A minibinder and its variants against a bacterial leucine-rich repeat protein

The target was a bacterial leucine-rich repeat domain-containing protein: MPNIDELIRDRLSKDGQVLNLKAQFLREVGAIELVQKESLKEVRALDLSQNGIGDEGVKALAQSTVLVNLRNLNLASNSITDIGAKYLATSKHLTKLRSLQLVVNDISEQGEKMLRNSTDLLSLTSLKFRV

The starting design was a 94-residue minibinder: NDEPDELLNEPELLAQLERFKAAFREIQEKEPKSIAAYAKLLKRIWRFVNKQKLSPEIEKQLKALYQQAAQAEIDQVKANGSDWDGEFWRRYYQ

Predicted structure:
């Protein structure tokens, strides 16, 4: 199991705004722990691609009260389904999110529509589902 | 969806690890350009990891294999003219 505190220490930018955790084997449990860490409160760009976080990891992300400054989120290749898409689309906390990368997941056209029509993700201007 | 539903003993876990290694080699030999094949393997590994109680050594080897397959997926995405990883960072820094 990855040490979340060590990953943050090693990979968080000096200004606290950028965190690249691509392919760090986080799993669902790692994502749940990560998104509650107060050291991420200033993060604007978060790469979580290829971490197997699933719908429950996405739920924790969408409900995080820490990641309120997040602007760019990469969730490519994380086995996310329409269930995870709904959690993102109804998040009350990702209000500054501008760019959301979701390629190589298991989201149907219905899940894509939920995200495109979200009334909660009002800052979103870039939404990617396909390569 | 051929991963076992029950908890496996250590020899069975090692056998499954070898099956994942063989599956990765087969993709590279028979369909090395298939983004979908690599993505499917990554999903099978996650399903297995979420079901099983893994020793640290088996988890380490699965992580190494996962990272190789993940890199192969990215390489094929780039070869198809899409750079999701680079595009993500370019959008942030603009």
């Amino acid at each position: 199991m990855p040490n979340i505190d060590e990953l943050i220490r090693d990979r968080l930018s000096k200004d606290g705004q950028v965190l690249n955790l691509k392919a760090q084997f986080l799993r669902e449990v790692g994502a749940i722990e990560l998104v509650q860490k107060e050291s991420l409160k200033e993060v604007r760009a978060l790469d979580l691609s290829q971490n197997g976080i699933g719908d429950e990891g996405v739920k924790a992300l969408a409900q995080s009260t820490v990641l309120v400054n997040l602007r760019n989120l990469n969730l490519a290749s994380n086995s996310i389904t329409d269930i995870g898409a709904k959690y993102l689309a109804t998040s009350k906390h990702l209000t500054k999110l501008r760019s959301l990368q979701l390629v190589v997941n298991d989201i149907s056209e219905q899940g894509e529509k939920m995200l495109r029509n979200s009334t909660d993700l009002l800052s979103l201007t870039s939404l990617k589902f396909r390569v | 969806n051929d991963e076992p539903d029950e908890l496996l003993n250590e020899p069975e876990l090692l056998a499954q690890l070898e099956r994942f290694k063989a599956a990765f080699r087969e993709i590279q030999e028979k369909e090395p350009k298939s983004i979908a094949a690599y993505a499917k393997l990554l999903k099978r590994i996650w399903r297995f990891v979420n079901k099983q109680k893994l020793s640290p050594e088996i988890e380490k080897q699965l992580k190494a294999l996962y990272q190789q397959a993940a890199q192969a997926e990215i390489d094929q995405v780039k070869a198809n003219g899409s750079d999701w990883d680079g595009e993500f960072w370019r959008r942030y820094y603009q």

The site spanned loops and strands of the target. The binder's second and third helices lay against loops bearing Phe25, Arg27 and Gln50, while its fourth helix reached across strands bearing Val18, Asp47 and Asn72. All structures were predicted, and every change in binding was judged by a computational model rather than measured. Each candidate was made from, and compared with, the best design so far, called the incumbent.

The first candidate, Trp84Met, gave a predicted loss. Tryptophan on the fourth helix had rested against the target's Gln50, Ala76, Ser77, Val103 and Val104. The variant could not be placed reliably, but a slender methionine probably could not cover this patch as a broad ring did.

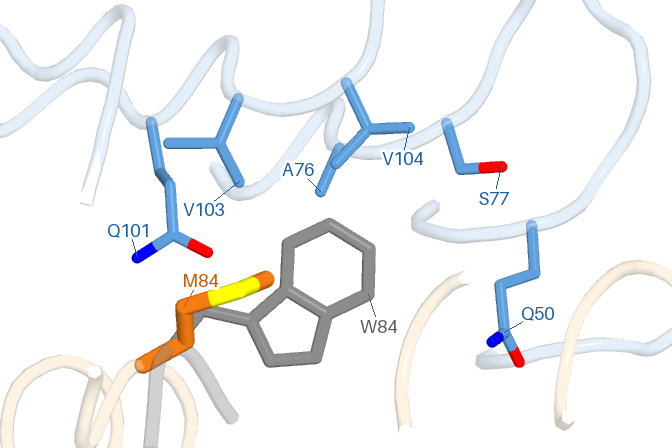
Trp84Met is shown with the old side chain in gray, the new one in orange, and target residues including Gln50, Ala76 and Val103 in blue. These views use one predicted model apiece and draw its polar contacts as dashes; the text follows the consensus of the predictions, so the two can differ.

Asn50Asp, on the second helix, was predicted to be helpful. Asparagine had only grazed the target's Arg27, whereas aspartate lay against it and formed a salt bridge. The new charge pair apparently outweighed the bonds to Arg27 that binder residues Val49 and Glu59 gave up. This candidate became the incumbent.

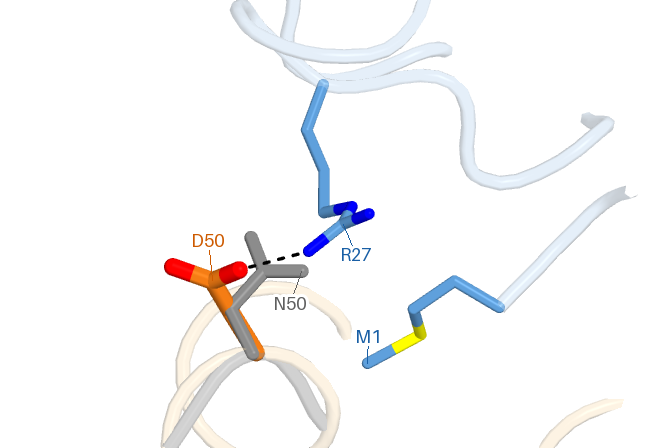
Asn50Asp appears beside target Met1 and Arg27, with the old binder laid onto the new pose.

Ile45Trp with Tyr66Phe brought a large predicted loss. Both original residues had touched target Phe25, and the tyrosine had also hydrogen-bonded to the backbone of target Gln50. No dependable pose emerged, so either crowding by tryptophan or removal of the hydroxyl could have been responsible.

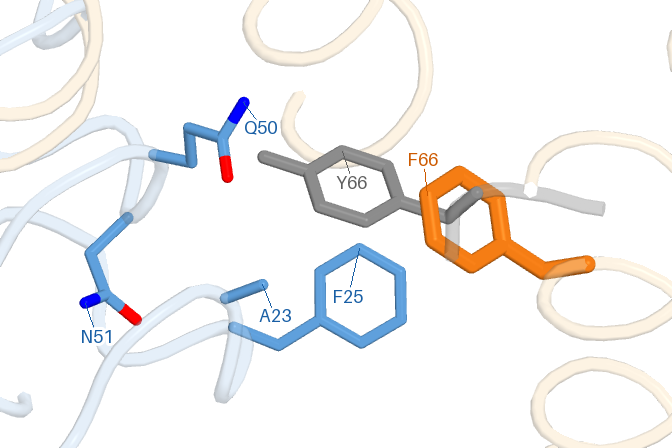
Tyr66Phe is overlaid on the earlier design's pose, near target Ala23, Phe25, Gln50 and Asn51.

Glu73Lys was predicted to be very harmful. From the third helix, glutamate had hydrogen-bonded to target Gln50 and Ser77. The variant's placement was uncertain, but lysine's charged amine cannot accept hydrogen bonds, which plausibly made it a poor substitute.

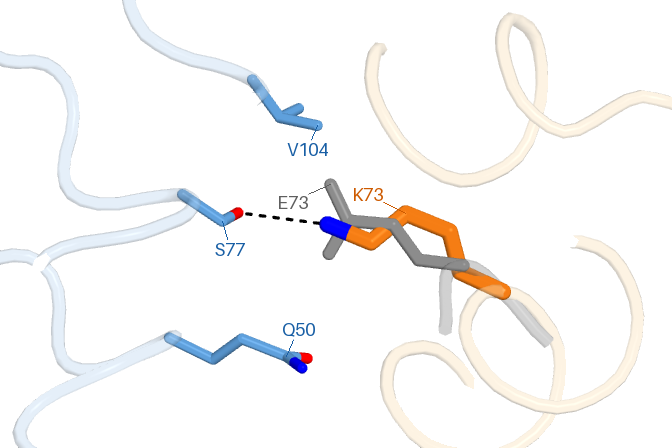
Glu73Lys is drawn with target Gln50, Ser77 and Val104.

Pairing Leu62Phe with Ile74Ser, both on the third helix, produced a predicted gain. Phenylalanine settled against target Phe25, which leucine had scarcely reached. Serine hydrogen-bonded to target Lys22 and Gln50, polar residues on which isoleucine had merely leaned. Either change could have helped, and both passed into the new incumbent.

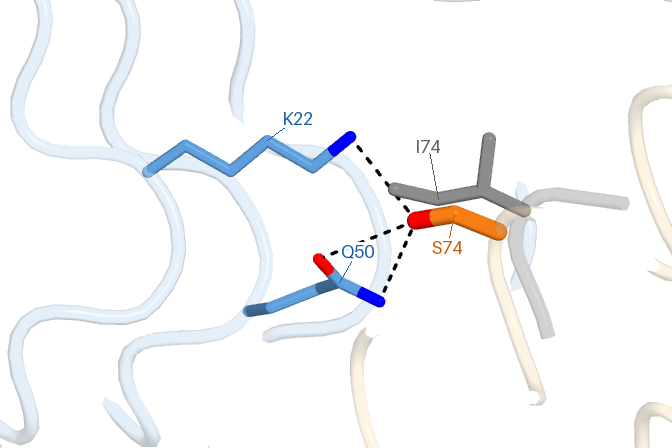
Ile74Ser is shown beside target Lys22 and Gln50.

A large predicted loss followed Phe62Ser. Serine kept no stable contact with the target, and the salt bridge from binder Glu59 to target Arg27, regained in the incumbent, disappeared again. The result suggested that target Phe25 needed a sizeable nonpolar partner here.

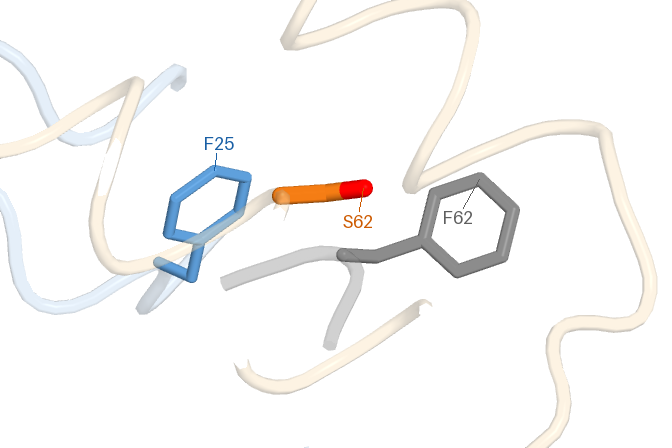
Phe62Ser is drawn with target Phe25.

The combination of Ile45Met and Phe88Lys was predicted to be harmful. Isoleucine had touched target Phe25, and phenylalanine had covered the target strands at Ala45 to Asp47 and Asn72 to Asn74. Neither replacement held a lasting contact, and the binder shifted. Lost packing at either position may have contributed.

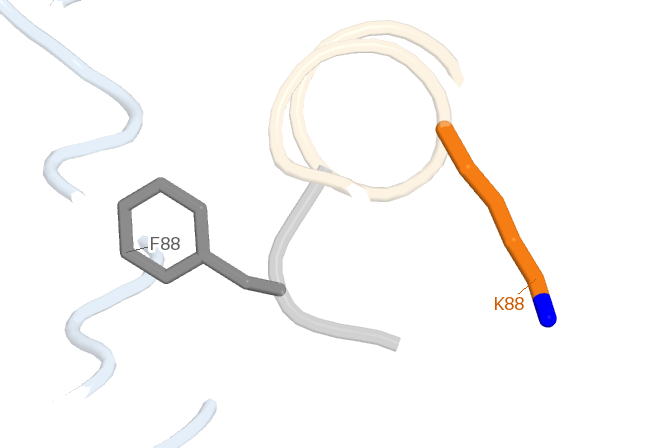
Phe88Lys is shown with the old binder laid onto the new pose and no target residue near enough to draw.

Glu73Phe together with Arg91Asp gave a large predicted loss. Phenylalanine met target Val104 but forfeited the hydrogen bonds to Gln50 and Ser77. On the fourth helix, aspartate bonded to target Asn72 and Ser99, where arginine had bonded to Asn72 and Ser126. The earlier lysine result cast suspicion on position 73, although this pair did not separate the effects.

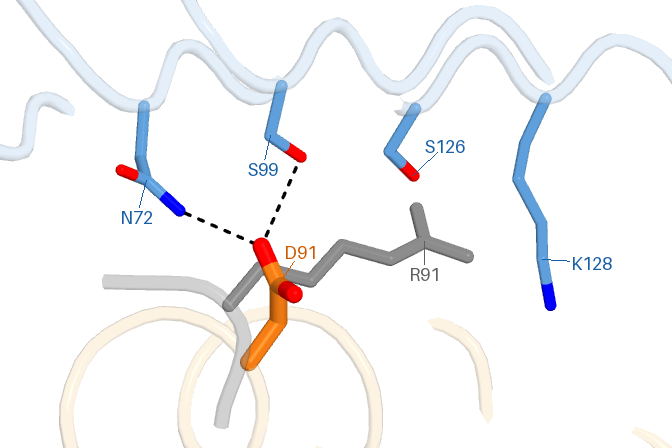
Arg91Asp appears among target Asn72, Ser99, Ser126 and Lys128.

Arg91Gln was predicted to be harmless but offered no advantage, so the incumbent stayed. Glutamine hydrogen-bonded to target Ser99 and Ser126, suggesting that this polar patch did not require a positive charge from the binder.

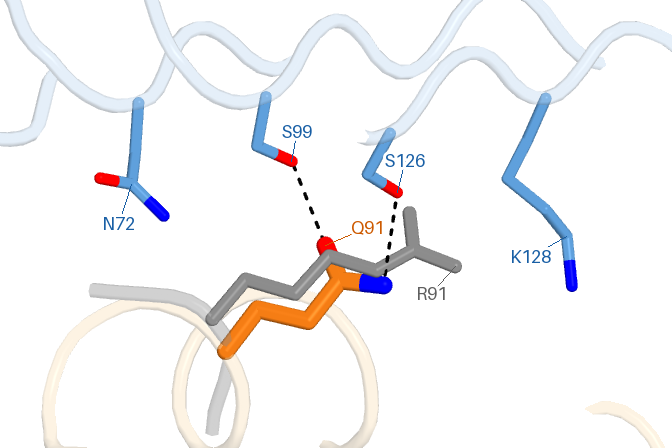
Arg91Gln is shown with target Asn72, Ser99, Ser126 and Lys128.

For Leu42Val with Phe88His, the prediction was a large loss. Valine lost leucine's faint contact with target Gln50 and Ser77. Histidine retained only target Asn72 from the broad strand surface that phenylalanine had covered. The smaller, more polar ring seemed the likelier cause, though it was not tested alone.

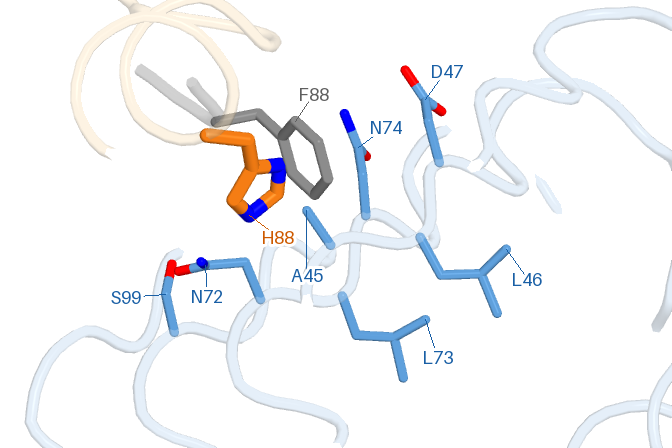
Phe88His is drawn with target residues including Ala45 to Asp47 and Asn72 to Asn74.

Glu59Arg and Val77Lys were jointly predicted to be very harmful. Glutamate had bonded to the backbone of target Met1 and paired with target Arg27, while valine had rested on target Val131. The variant had no trustworthy pose, leaving charge repulsion and disrupted nonpolar packing as possible explanations.

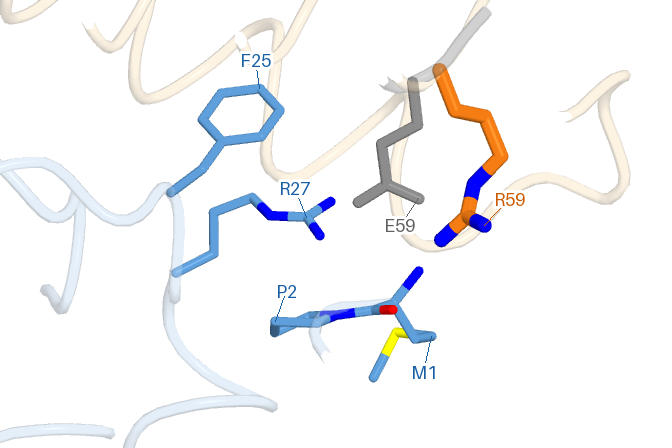
Glu59Arg is overlaid on the earlier design's pose, near target Met1, Pro2, Phe25 and Arg27.

Glu73Asp led to a large predicted loss. Aspartate kept the charge but, being one methylene shorter, only brushed target Gln50 and Ser77 and bonded to neither. Reach therefore appeared to matter, with negative charge alone being insufficient.

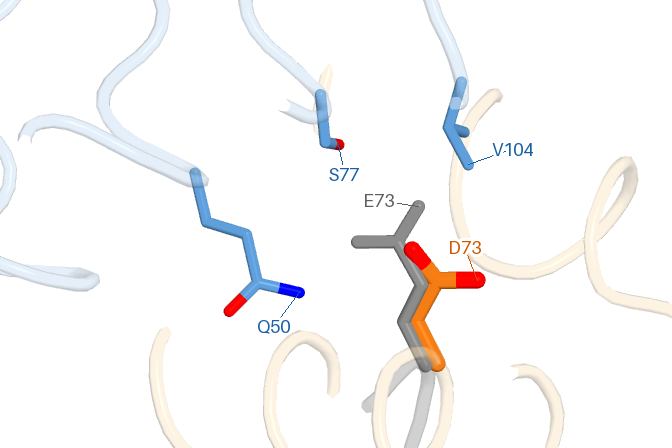
Glu73Asp appears beside target Gln50, Ser77 and Val104.

Val49Gly with Arg91Glu yielded a large predicted gain and became the incumbent. Glycine gave up valine's contact with target Phe25 and made a backbone hydrogen bond to target Arg27. Glutamate bonded to target Ser99 and Ser126, whose hydroxyls suit a carboxylate. Elsewhere, binder Lys43 and Trp46 gained contacts with target Ser79, while binder Asp50 lost its salt bridge. Removing valine may have let the second helix settle differently, but neither mutation could be credited separately.

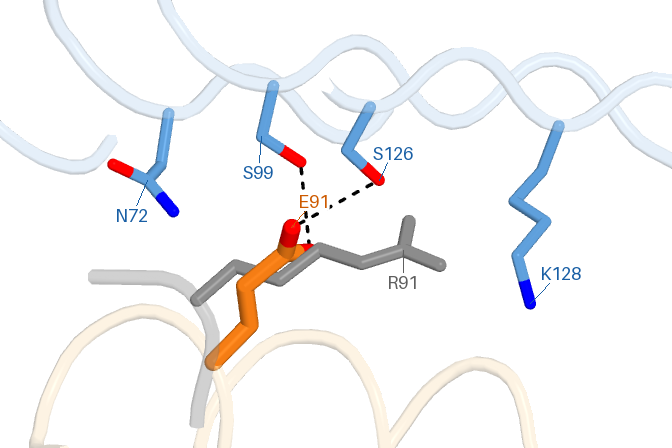
Arg91Glu is drawn among target Asn72, Ser99, Ser126 and Lys128.

The candidate carrying Glu73Leu and Trp89Ala showed a predicted loss. Leucine could not reproduce glutamate's hydrogen bonds, and alanine left little of tryptophan's contact with target Val18, Asn20, Ala45 and Asp47. Both changes plausibly had a cost.

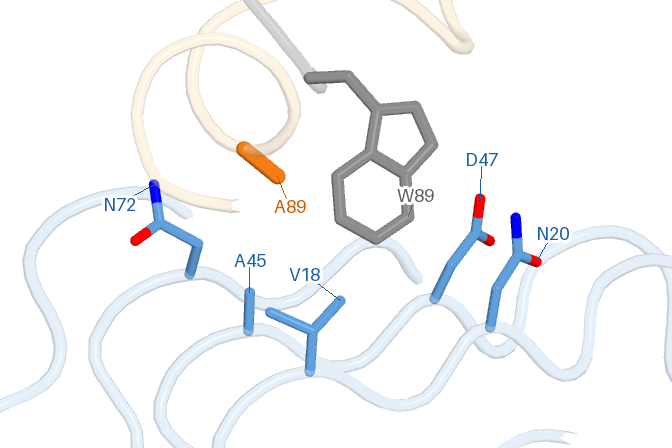
Trp89Ala is shown with target Val18, Asn20, Ala45, Asp47 and Asn72.

Lys63Tyr combined with Trp84Ser was predicted to be very harmful. Tyrosine lay against target Pro2 and Phe25 but lacked lysine's hydrogen bond to Gln24. Serine hardly reached target Gln101 and left the rest of tryptophan's patch. That fitted the earlier suggestion that position 84 needed a broad side chain, without excluding a cost at position 63.

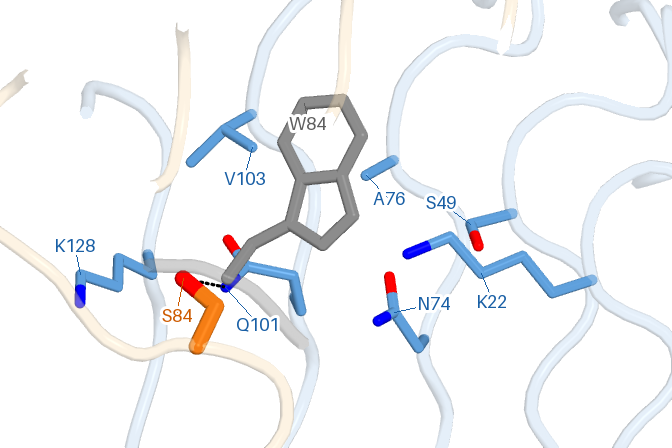
Trp84Ser appears with target residues including Ala76, Gln101 and Val103.

Glu73Arg registered a predicted loss. Arginine kept a hydrogen bond to target Ser77 but not to Gln50, and binder Trp46 lost its bond to target Ser79. As with the other replacements here, glutamate's ability to link both partners seemed to be missing.

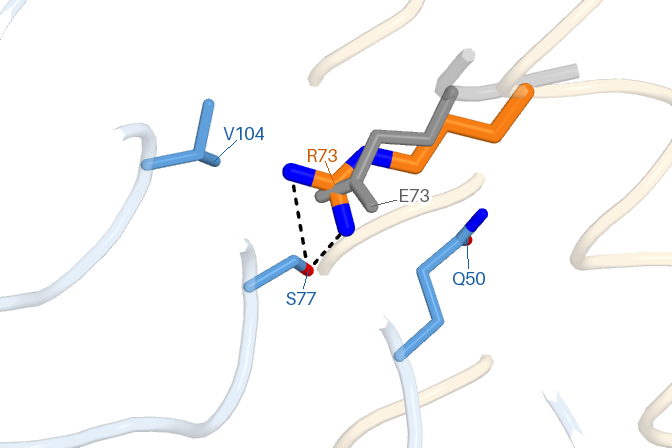
Glu73Arg is drawn beside target Gln50, Ser77 and Val104.

The best design overall carried Val49Gly, Asn50Asp, Leu62Phe, Ile74Ser and Arg91Glu. It showed a large predicted gain over the start, and its interface was modelled with confidence.

Its sequence was: NDEPDELLNEPELLAQLERFKAAFREIQEKEPKSIAAYAKLLKRIWRFGDKQKLSPEIEKQFKALYQQAAQAESDQVKANGSDWDGEFWREYYQ

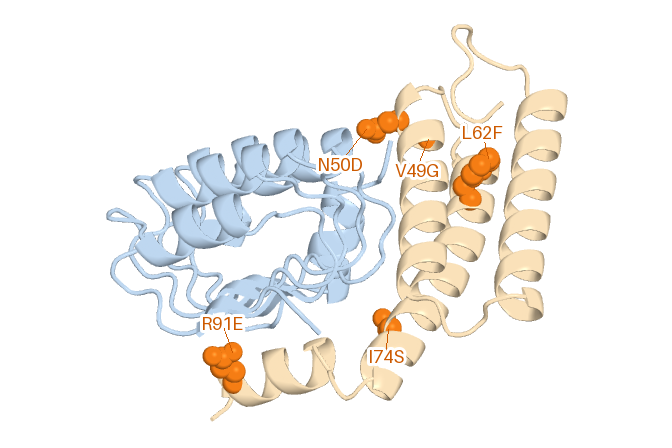
The whole final complex is shown with the target in pale blue, the binder in pale orange, and side chains that differ from the start as orange spheres.

The predictions favored a binder with broad aromatic side chains on its fourth helix: Trp84 over target Ala76, Val103 and Val104, and Phe88 and Trp89 across the strands. They also favored surrounding target Phe25 with binder Ile45, Phe62 and Tyr66. Single mutations supported positions 62 and 84 directly, while the evidence for the others came from pairs.

Among polar contacts, the clearest preference was for binder Glu73, long enough to bond to both target Gln50 and Ser77. The favored arrangement also placed binder Gly49, Asp50 and Glu59 around target Arg27, a small hydroxyl side chain at position 74 beside target Lys22 and Gln50, and a hydrogen-bonding residue at position 91 by target Ser99 and Ser126. The predictions argued against shrinking the aromatic anchors or making them polar, against replacing Glu73 even with aspartate, and, less directly, against positive charges at binder positions 59 and 77.